Researcher: The target is 2-amino-4-hydroxy-6-hydroxymethyldihydropteridine pyrophosphokinase from Desulfonatronospira: MKYSDCSEFMQDIFISLGSNMGNPADNLERAAQLLTDLPGLSLVKKSSVYLTEPQGMKDQPWFANQVMWMRCGDSWQPLDLLAALKELEKNMGRIPGPRNGPRVIDLDILLFAGMEINEEGLILPHHGLGSRAFVLIPLLEIFPELVLPDGQVAARLLQGLEFRLEGHKIFQT

The starting nanobody, numbered sequentially rather than by an antibody scheme, is: EVQLVESGGGLVQAGESLRLSCAASGSIFNFDQMGWYRQPPGKQREGVAAILSSGLKLYAESVKGRFAISKANAKNTVYLQMNSLRPEDTAVYYCKVYRKGQSYWGQGTQVTVSS

Folding the sequences together gives this model.
């Protein structure tokens, strides 16, 4: 049986988790557990948690960021995952506030198999993936040889960004 | 504050069906997630089926096409219809609801499928 005959029925999913309210590490762990508990999704790997210097509002706490690599069967659609993520965010206490202000939890789909989608409400790969160190660094920790659907090499995208990494702390310029 | 009572478990032969019920106490209609989880003998608890507040239904791959989750909001009840049961479906089945950041679990009901 050829390698390609079965691989398209398991879909790799990458999710970005971010928090800077309350206890961010607890928020990430709770969100990760809720995601892992969803029937039909299985956890492959989680990145380390990174602390990221906030952009814009300087009095804002540092963000805790993490990426999860998950898998699902071929009957899952990206909109189903988006709906599930939006419900989790709402239930964990996502509160309207200033742009780039404190959040309880942010959950974003980074990648869904090799799909390219550009629709209102859903853009895949995530539009910020190639321009955000707090996304690329944890993503490349768990998938170092990632190539995006358009052929761009994720490691090369990271090399083009300005940041400083000290352990798991990301400083942005 | 939320109490869950499972029912409908039992001993059946392979190929038969069972319907599990989980009644939630009080007048709570807006669970964020309602679902069924199971713990097979000597194994970790695993998700079986869930229904989200949007109406989206999720299933483990091992039960897709055989099991169906539904809910009756007027009765604060979630159901799991289990068809074409197999010995590997033997487990304690737990009802779970998630509401406002809190998970609530039932005490579990035993399902045993003999060959």
């Amino acid at each position: 049986m050829k390698y390609s005959d079965c691989s398209e029925f398991m879909q790799d999913i990458f999710i970005s988790l971010g928090s800077n309210m309350g206890n961010p590490a607890d928020n990430l762990e709770r969100a990760a557990q809720l995601l892992t508990d969803l029937p039909g999704l299985s956890l492959v790997k989680k990145s380390s948690v990174y602390l990221t210097e906030p952009q814009g509002m300087k009095d804002q706490p540092w963000f805790a960021n993490q990426v999860m690599w998950m898998r699902c069967g071929d009957s899952w659609q990206p909109l189903d995952l988006l709906a599930a993520l939006k419900e989790l965010e709402k239930n964990m206490g996502r509160i309207p506030g200033p742009r780039n202000g404190p959040r309880v939890i942010d959950l974003d789909i980074l990648l869904f198999a090799g799909m390219e989608i550009n629709e209102e409400g859903l853009i895949l790969p995530h539009h910020g993936l190639g321009s955000r160190a707090f996304v690329l660094i944890p993503l490349l920790e768990i998938f170092p040889e990632l190539v995006l659907p358009d052929g761009q090499v994720a490691a090369r995208l990271l090399q083009g960004l300005e940041f400083r990494l000290e352990g798991h702390k990301i400083f942005q310029t | 504050e939320v109490q869950l009572v499972e029912s409908g478990g039992g001993l059946v032969q392979a190929g038969e069906s069972l319907r599990l019920s989980c009644a939630a106490s009080g007048s709570i209609f807006n669970f964020d997630q309602m679902g069924w989880y199971r713990q097979p003998p000597g194994k970790q608890r695993e998700g079986v089926a869930a229904i989200l507040s949007s109406g989206l239904k999720l299933y483990a791959e091992s039960v897709k096409g055989r099991f169906a989750i539904s809910k009756a909001n007027a009765k604060n009840t979630v159901y799991l219809q289990m068809n074409s049961l197999r010995p590997e479906d033997t487990a304690v089945y737990y009802c779970k609801v998630y509401r406002k950041g809190q998970s609530y679990w039932g005490q579990g009901t035993q399902v045993t499928v003999s060959s």

Where does it sit?

Modeller: On helices and neighbouring loops, where the target's nonpolar Leu34, Leu38, Pro39 and Trp76 lie alongside its acidic Asp37 and Glu87. All structures and binding effects here are computed, not measured.

Researcher: Take D32L with Q33M in CDR1. Asp32 contacts target Asn91, while Gln33 grazes target Leu38 and Pro39. Would these substitutions impair recognition?

Modeller: No, predicted recognition improves, and both are kept. Leu32 meets target Glu87 and Asn91, and Met33 rests on target Leu38. Removing a negative charge near Glu87 or adding nonpolar contact may help.

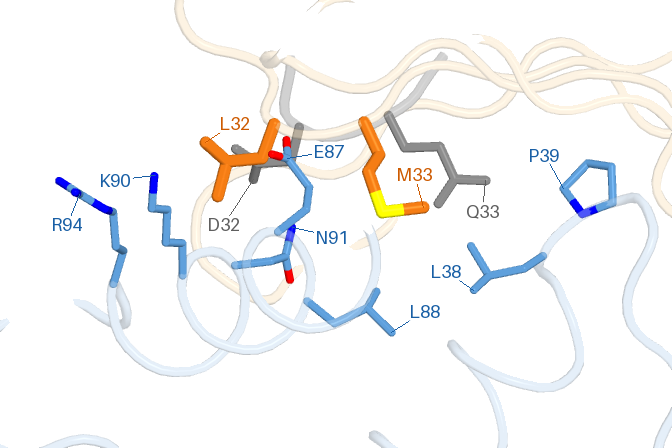
D32L and Q33M (old side chains gray, new orange) with target Leu38, Glu87 and Asn91 (blue). Here and below, any dashes link polar atoms that lie close in one sampled model; the discussion ignores those that don't recur across predictions.

Researcher: Suppose we add L32K and L52H, replacing that new leucine and CDR2's Leu52, which contacts target Ala84 and Glu87. Which way would binding move?

Modeller: Sharply downward, the prediction says. No reliable pose emerges, perhaps because polar side chains replace nonpolar packing.

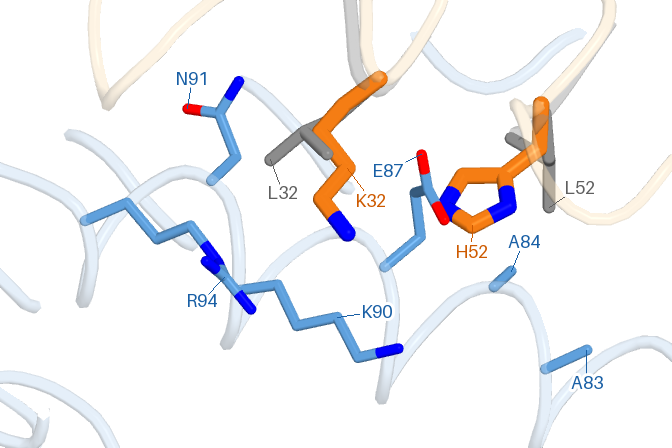
L32K and L52H, overlaid on the earlier pose, with target Ala84, Glu87 and Asn91.

Researcher: In CDR2, Leu56 meets target Asp80, and Leu58 target Pro39 and Trp76. Is the L56P, L58D variant less sticky?

Modeller: Yes, predicted to be much less sticky, with its placement uncertain. Proline may distort the loop, and aspartate probably suits that nonpolar patch poorly.

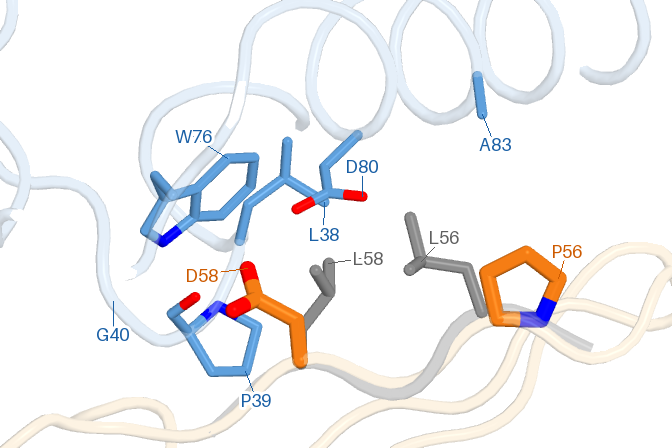
L56P and L58D, overlaid on the earlier pose, with target Pro39, Trp76 and Asp80.

Researcher: CDR3's Arg99 just brushes target Asn91. R99Y would impair recognition: true?

Modeller: Not true; predicted recognition holds steady, and Arg99 stays. Tyrosine finds no lasting contact, suggesting this side chain matters little.

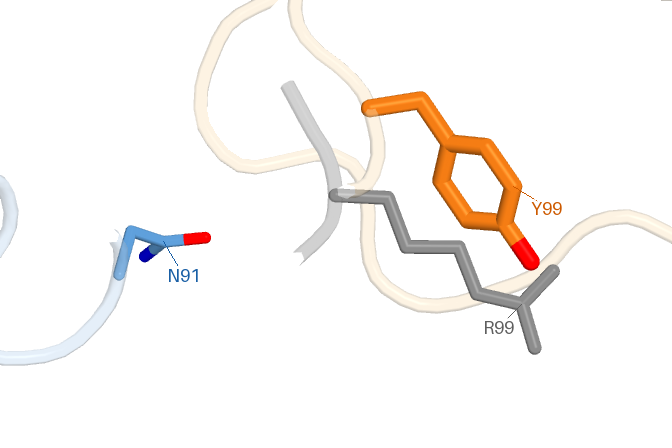
R99Y with target Asn91.

Researcher: Imagine L52Y, S53W and L58Y together. Leu52 contacts target Ala84 and Glu87, Ser53 hydrogen-bonds to that glutamate, and Leu58 meets target Pro39 and Trp76. Where would binding go?

Modeller: Far down in the prediction, without a dependable pose. Three larger rings may overcrowd CDR2, though none can be blamed individually.

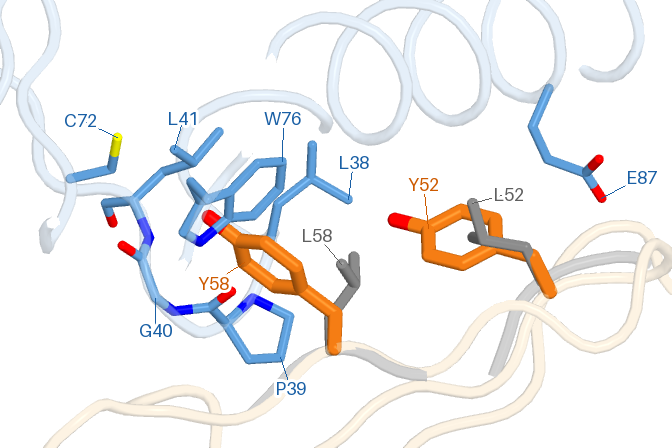
L52Y and L58Y, overlaid on the earlier pose, with target Pro39, Trp76 and Glu87.

Researcher: Binder Met33 lies against target Leu38. Does M33R reduce stickiness?

Modeller: Yes, predicted stickiness drops greatly, and the pose is unresolved. A charge is probably hard to bury beside that leucine.

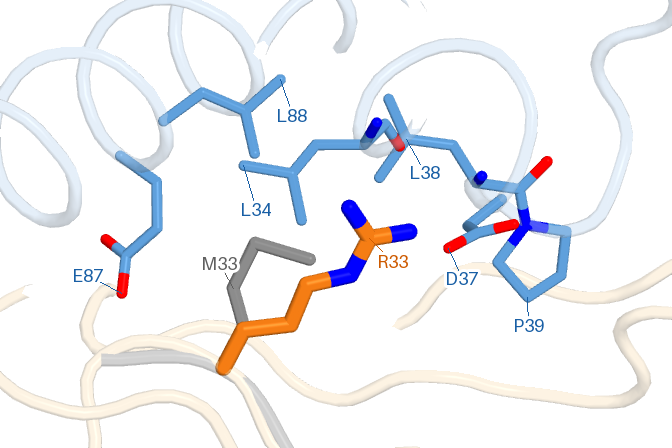
M33R, overlaid on the earlier pose, with target Leu34, Asp37 and Leu38.

Researcher: In CDR3, Tyr98 contacts target Leu34, while Gln102 has no regular partner. Would Y98G with Q102R impair recognition?

Modeller: No, predicted recognition is about level, and neither is kept. Gly98 skims target Asn91, and Arg102 target Arg30 and Asn91. The ring may contribute little here, or the arginine may compensate.

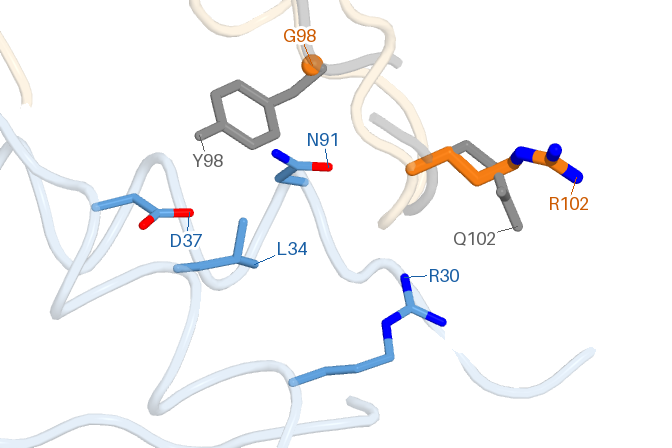
Y98G and Q102R with target Arg30, Leu34 and Asn91.

Researcher: Suppose the best design so far acquires Y59T and K96S. Its Tyr59 grazes target Pro39 and Gly40, and its Lys96 forms a salt bridge with target Asp37. Which way does binding move?

Modeller: Steeply downward, as modelled, with no trustworthy pose. Losing the salt bridge is a plausible cause, though it isn't isolated.

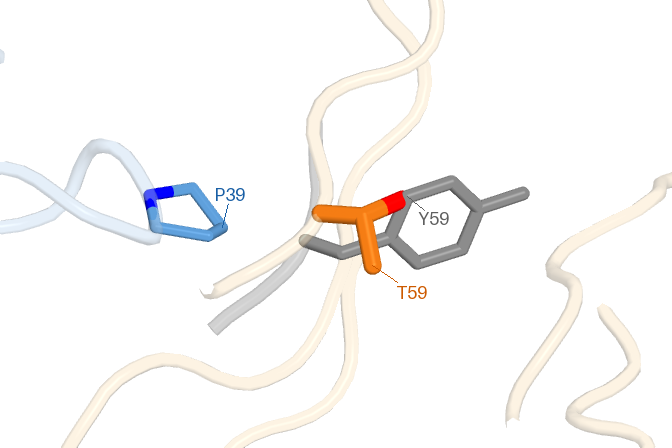
Y59T with target Pro39.

Researcher: CDR3's Ser103 lightly touches target Leu34. Is the S103I variant less sticky?

Modeller: No, it is predicted to be about equally sticky, so serine stays. Isoleucine also only grazes Leu34, apparently adding no useful packing.

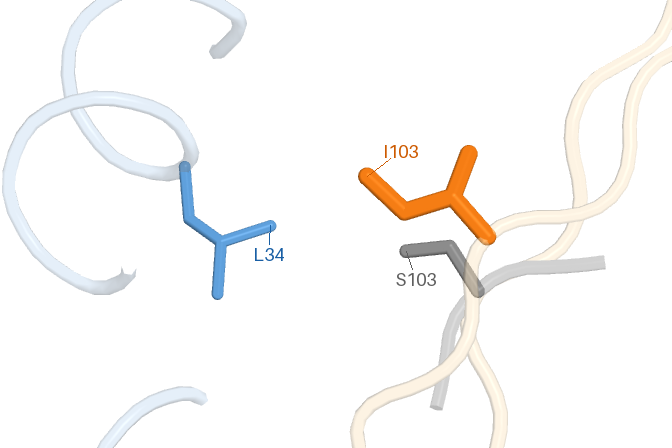
S103I with target Leu34.

Researcher: Binder Ala50 contacts target Pro39, Tyr59 brushes target Pro39 and Gly40, and Tyr98 meets target Leu34. A50S, Y59S and Y98G together would impair recognition: true?

Modeller: True, predicted recognition suffers badly, and no clear pose forms. Giving up several nonpolar contacts at once may be too costly.

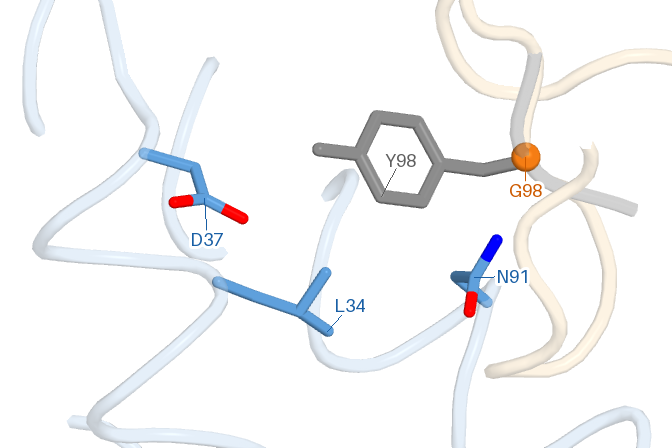
Y98G, overlaid on the earlier pose, with target Leu34, Asp37 and Asn91.

Researcher: Binder Ala50 and Leu58 share target Pro39, and Leu58 also reaches target Trp76. Where would A50V with L58N take binding?

Modeller: Far lower, by prediction, leaving the contacts uncertain. Valine might crowd the proline, while asparagine brings a polar amide to a greasy patch.

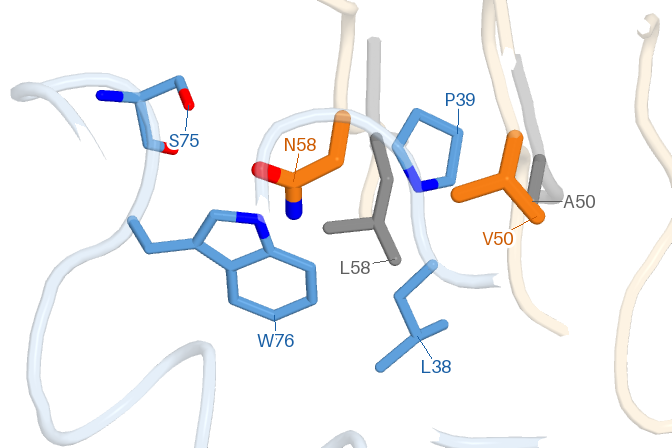
A50V and L58N with target Leu38, Pro39 and Trp76.

Researcher: Does L58F alone, replacing that leucine against target Pro39 and Trp76, make the binder less sticky?

Modeller: No, it is predicted to be much stickier and becomes the best design so far. Phe58 nestles against target Leu38, Trp76 and Ala84, probably filling that patch better. Elsewhere, binder Tyr98 gains packing and a hydrogen bond with target Asp37, while binder Leu32 leaves target Glu87.

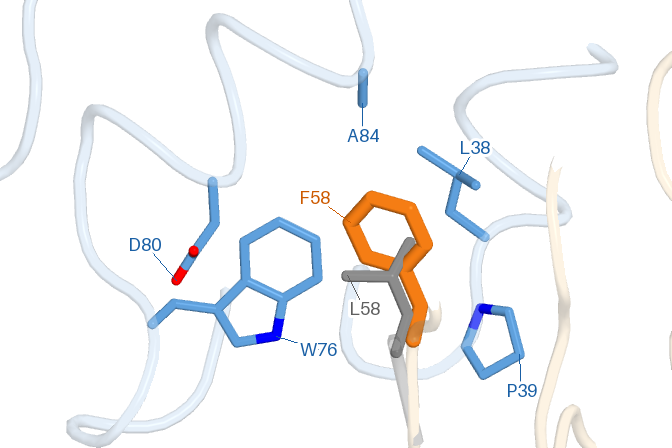
L58F with target Leu38, Trp76 and Ala84.

Researcher: Binder Leu32 now contacts target Leu34, Leu88 and Asn91, Ser54 hydrogen-bonds to target Glu87, and Leu56 meets target Ala83. Would L32K, S54R and L56W together impair recognition?

Modeller: Yes, the predicted loss is large, with no settled pose. Lysine may be unwelcome among the target's leucines, and the added bulk may disrupt CDR2.

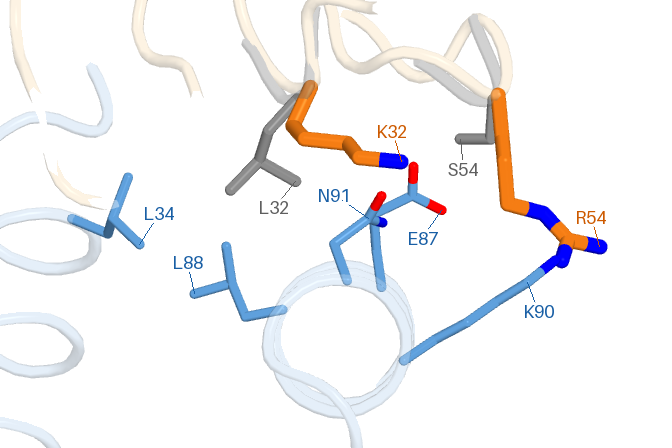
L32K and S54R, overlaid on the earlier pose, with target Leu34, Glu87 and Leu88.

Researcher: And given M33P with S54G, which way would binding move? Met33 rests on target Leu38, and Ser54 hydrogen-bonds to target Glu87.

Modeller: Strongly downward in the prediction, and the binder cannot be placed reliably. Proline may sacrifice methionine's packing and strain the backbone.

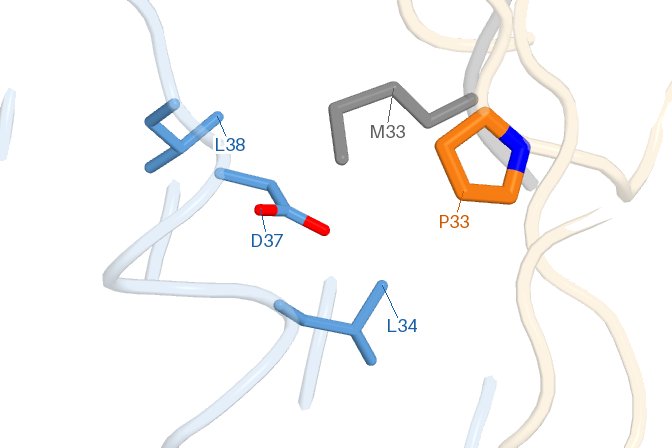
M33P, overlaid on the earlier pose, with target Leu34, Asp37 and Leu38.

Researcher: Is the L32I, M33I, S53G variant less sticky? Leu32 contacts target Leu34, Leu88 and Asn91, Met33 target Leu38, and Ser53 target Glu87.

Modeller: Yes, predicted stickiness falls. Ile32 retains only target Asn91, Ile33 meets target Leu34 instead of Leu38, and Gly53 keeps just the backbone hydrogen bond to target Glu87. Isoleucine's branching near the backbone may fit less well.

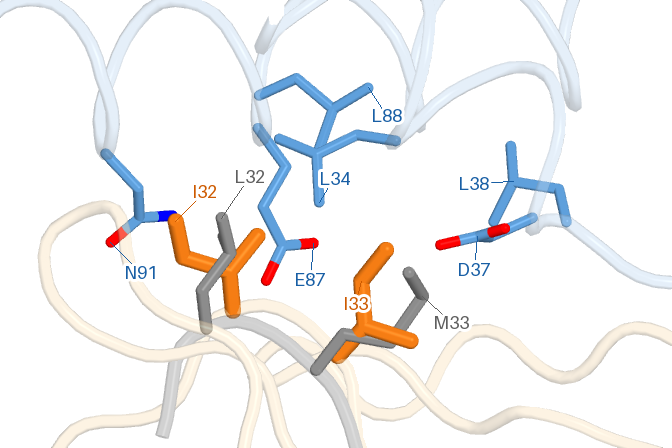
L32I and M33I with target Leu34, Leu38 and Asn91.

Researcher: Binder Tyr98 lies against target Leu34 and Asp37, hydrogen-bonding to the latter. Y98V would impair recognition: true?

Modeller: True, as computed. Valine keeps Leu34 but loses Asp37. That hydrogen bond arrives with L58F, which may explain why the earlier Y98G, Q102R pair is tolerated.

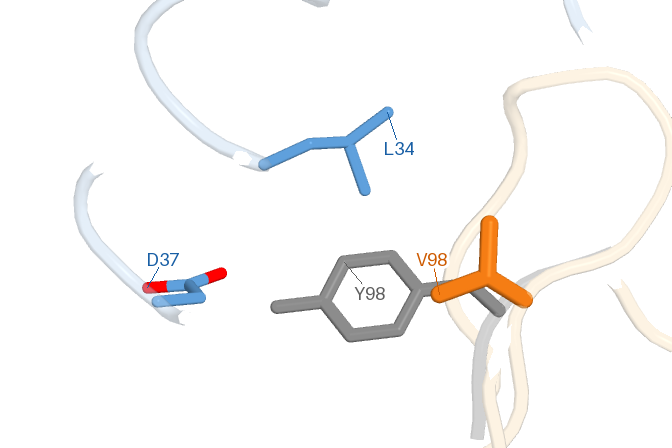
Y98V with target Leu34 and Asp37.

Researcher: Suppose we add S53G, S54G and K100M. Both serines hydrogen-bond to target Glu87, while CDR3's Lys100 has no stable partner. Where would binding go?

Modeller: Upward, the prediction says, and all three are kept. Met100 contacts target Met92 and makes a backbone hydrogen bond to target Arg30. Gly54 retains a backbone bond to target Glu87, while Gly53 only skims target Glu87 and Asn91.

Elsewhere, binder Leu32 trades target Leu88 for Met92, binder Leu52 picks up that Leu88, and binder Met33 gains target Asp37. Binder Lys64 loses its hydrogen bond to target Ser75, but binder Glu61 escapes the like charge of target Asp74. Methionine packing and a more flexible CDR2 may both contribute.

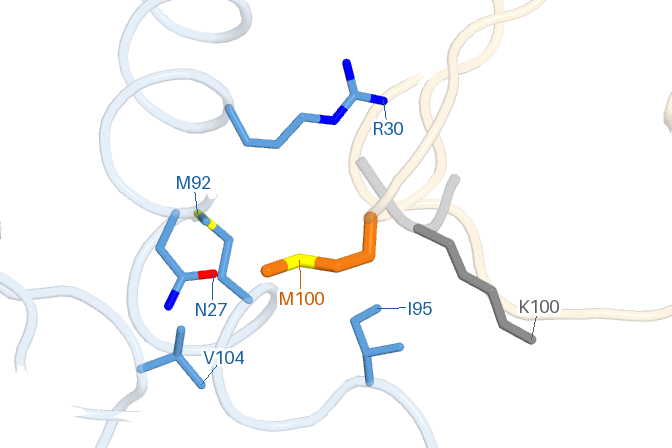
K100M, with the old binder overlaid on the new pose, beside target Arg30 and Met92.

Researcher: Which design is best overall?

Modeller: The one carrying D32L, Q33M, S53G, S54G, L58F and K100M, predicted to bind far better than the start, with a confidently modelled interface: EVQLVESGGGLVQAGESLRLSCAASGSIFNFLMMGWYRQPPGKQREGVAAILGGGLKFYAESVKGRFAISKANAKNTVYLQMNSLRPEDTAVYYCKVYRMGQSYWGQGTQVTVSS

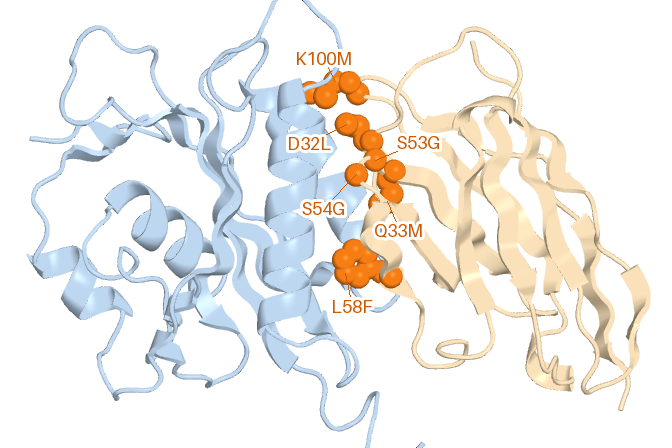
The final complex, with the target pale blue, the binder pale orange and side chains that differ from the start as orange spheres.

Researcher: What does this target want from a binder?

Modeller: The predictions favor nonpolar packing supported by polar anchors. The clearest gain is binder Phe58 against target Leu38, Trp76 and Ala84. Binder Leu32, Met33, Leu52 and Met100 extend that packing across target Leu34, Leu88 and Met92, though their individual contributions are less certain. Binder Tyr37, Lys96 and Tyr98 hold target Asp37 through hydrogen bonds and a salt bridge. CDR2's backbone engages target Glu87, with small residues at 53 and 54, and CDR3's backbone engages target Arg30.

They disfavor arginine at binder position 33 and valine at 98. Judging only from combined substitutions, they also warn against charge at 32 or 58, proline at 33 or 56, and several bulky additions to CDR2 at once.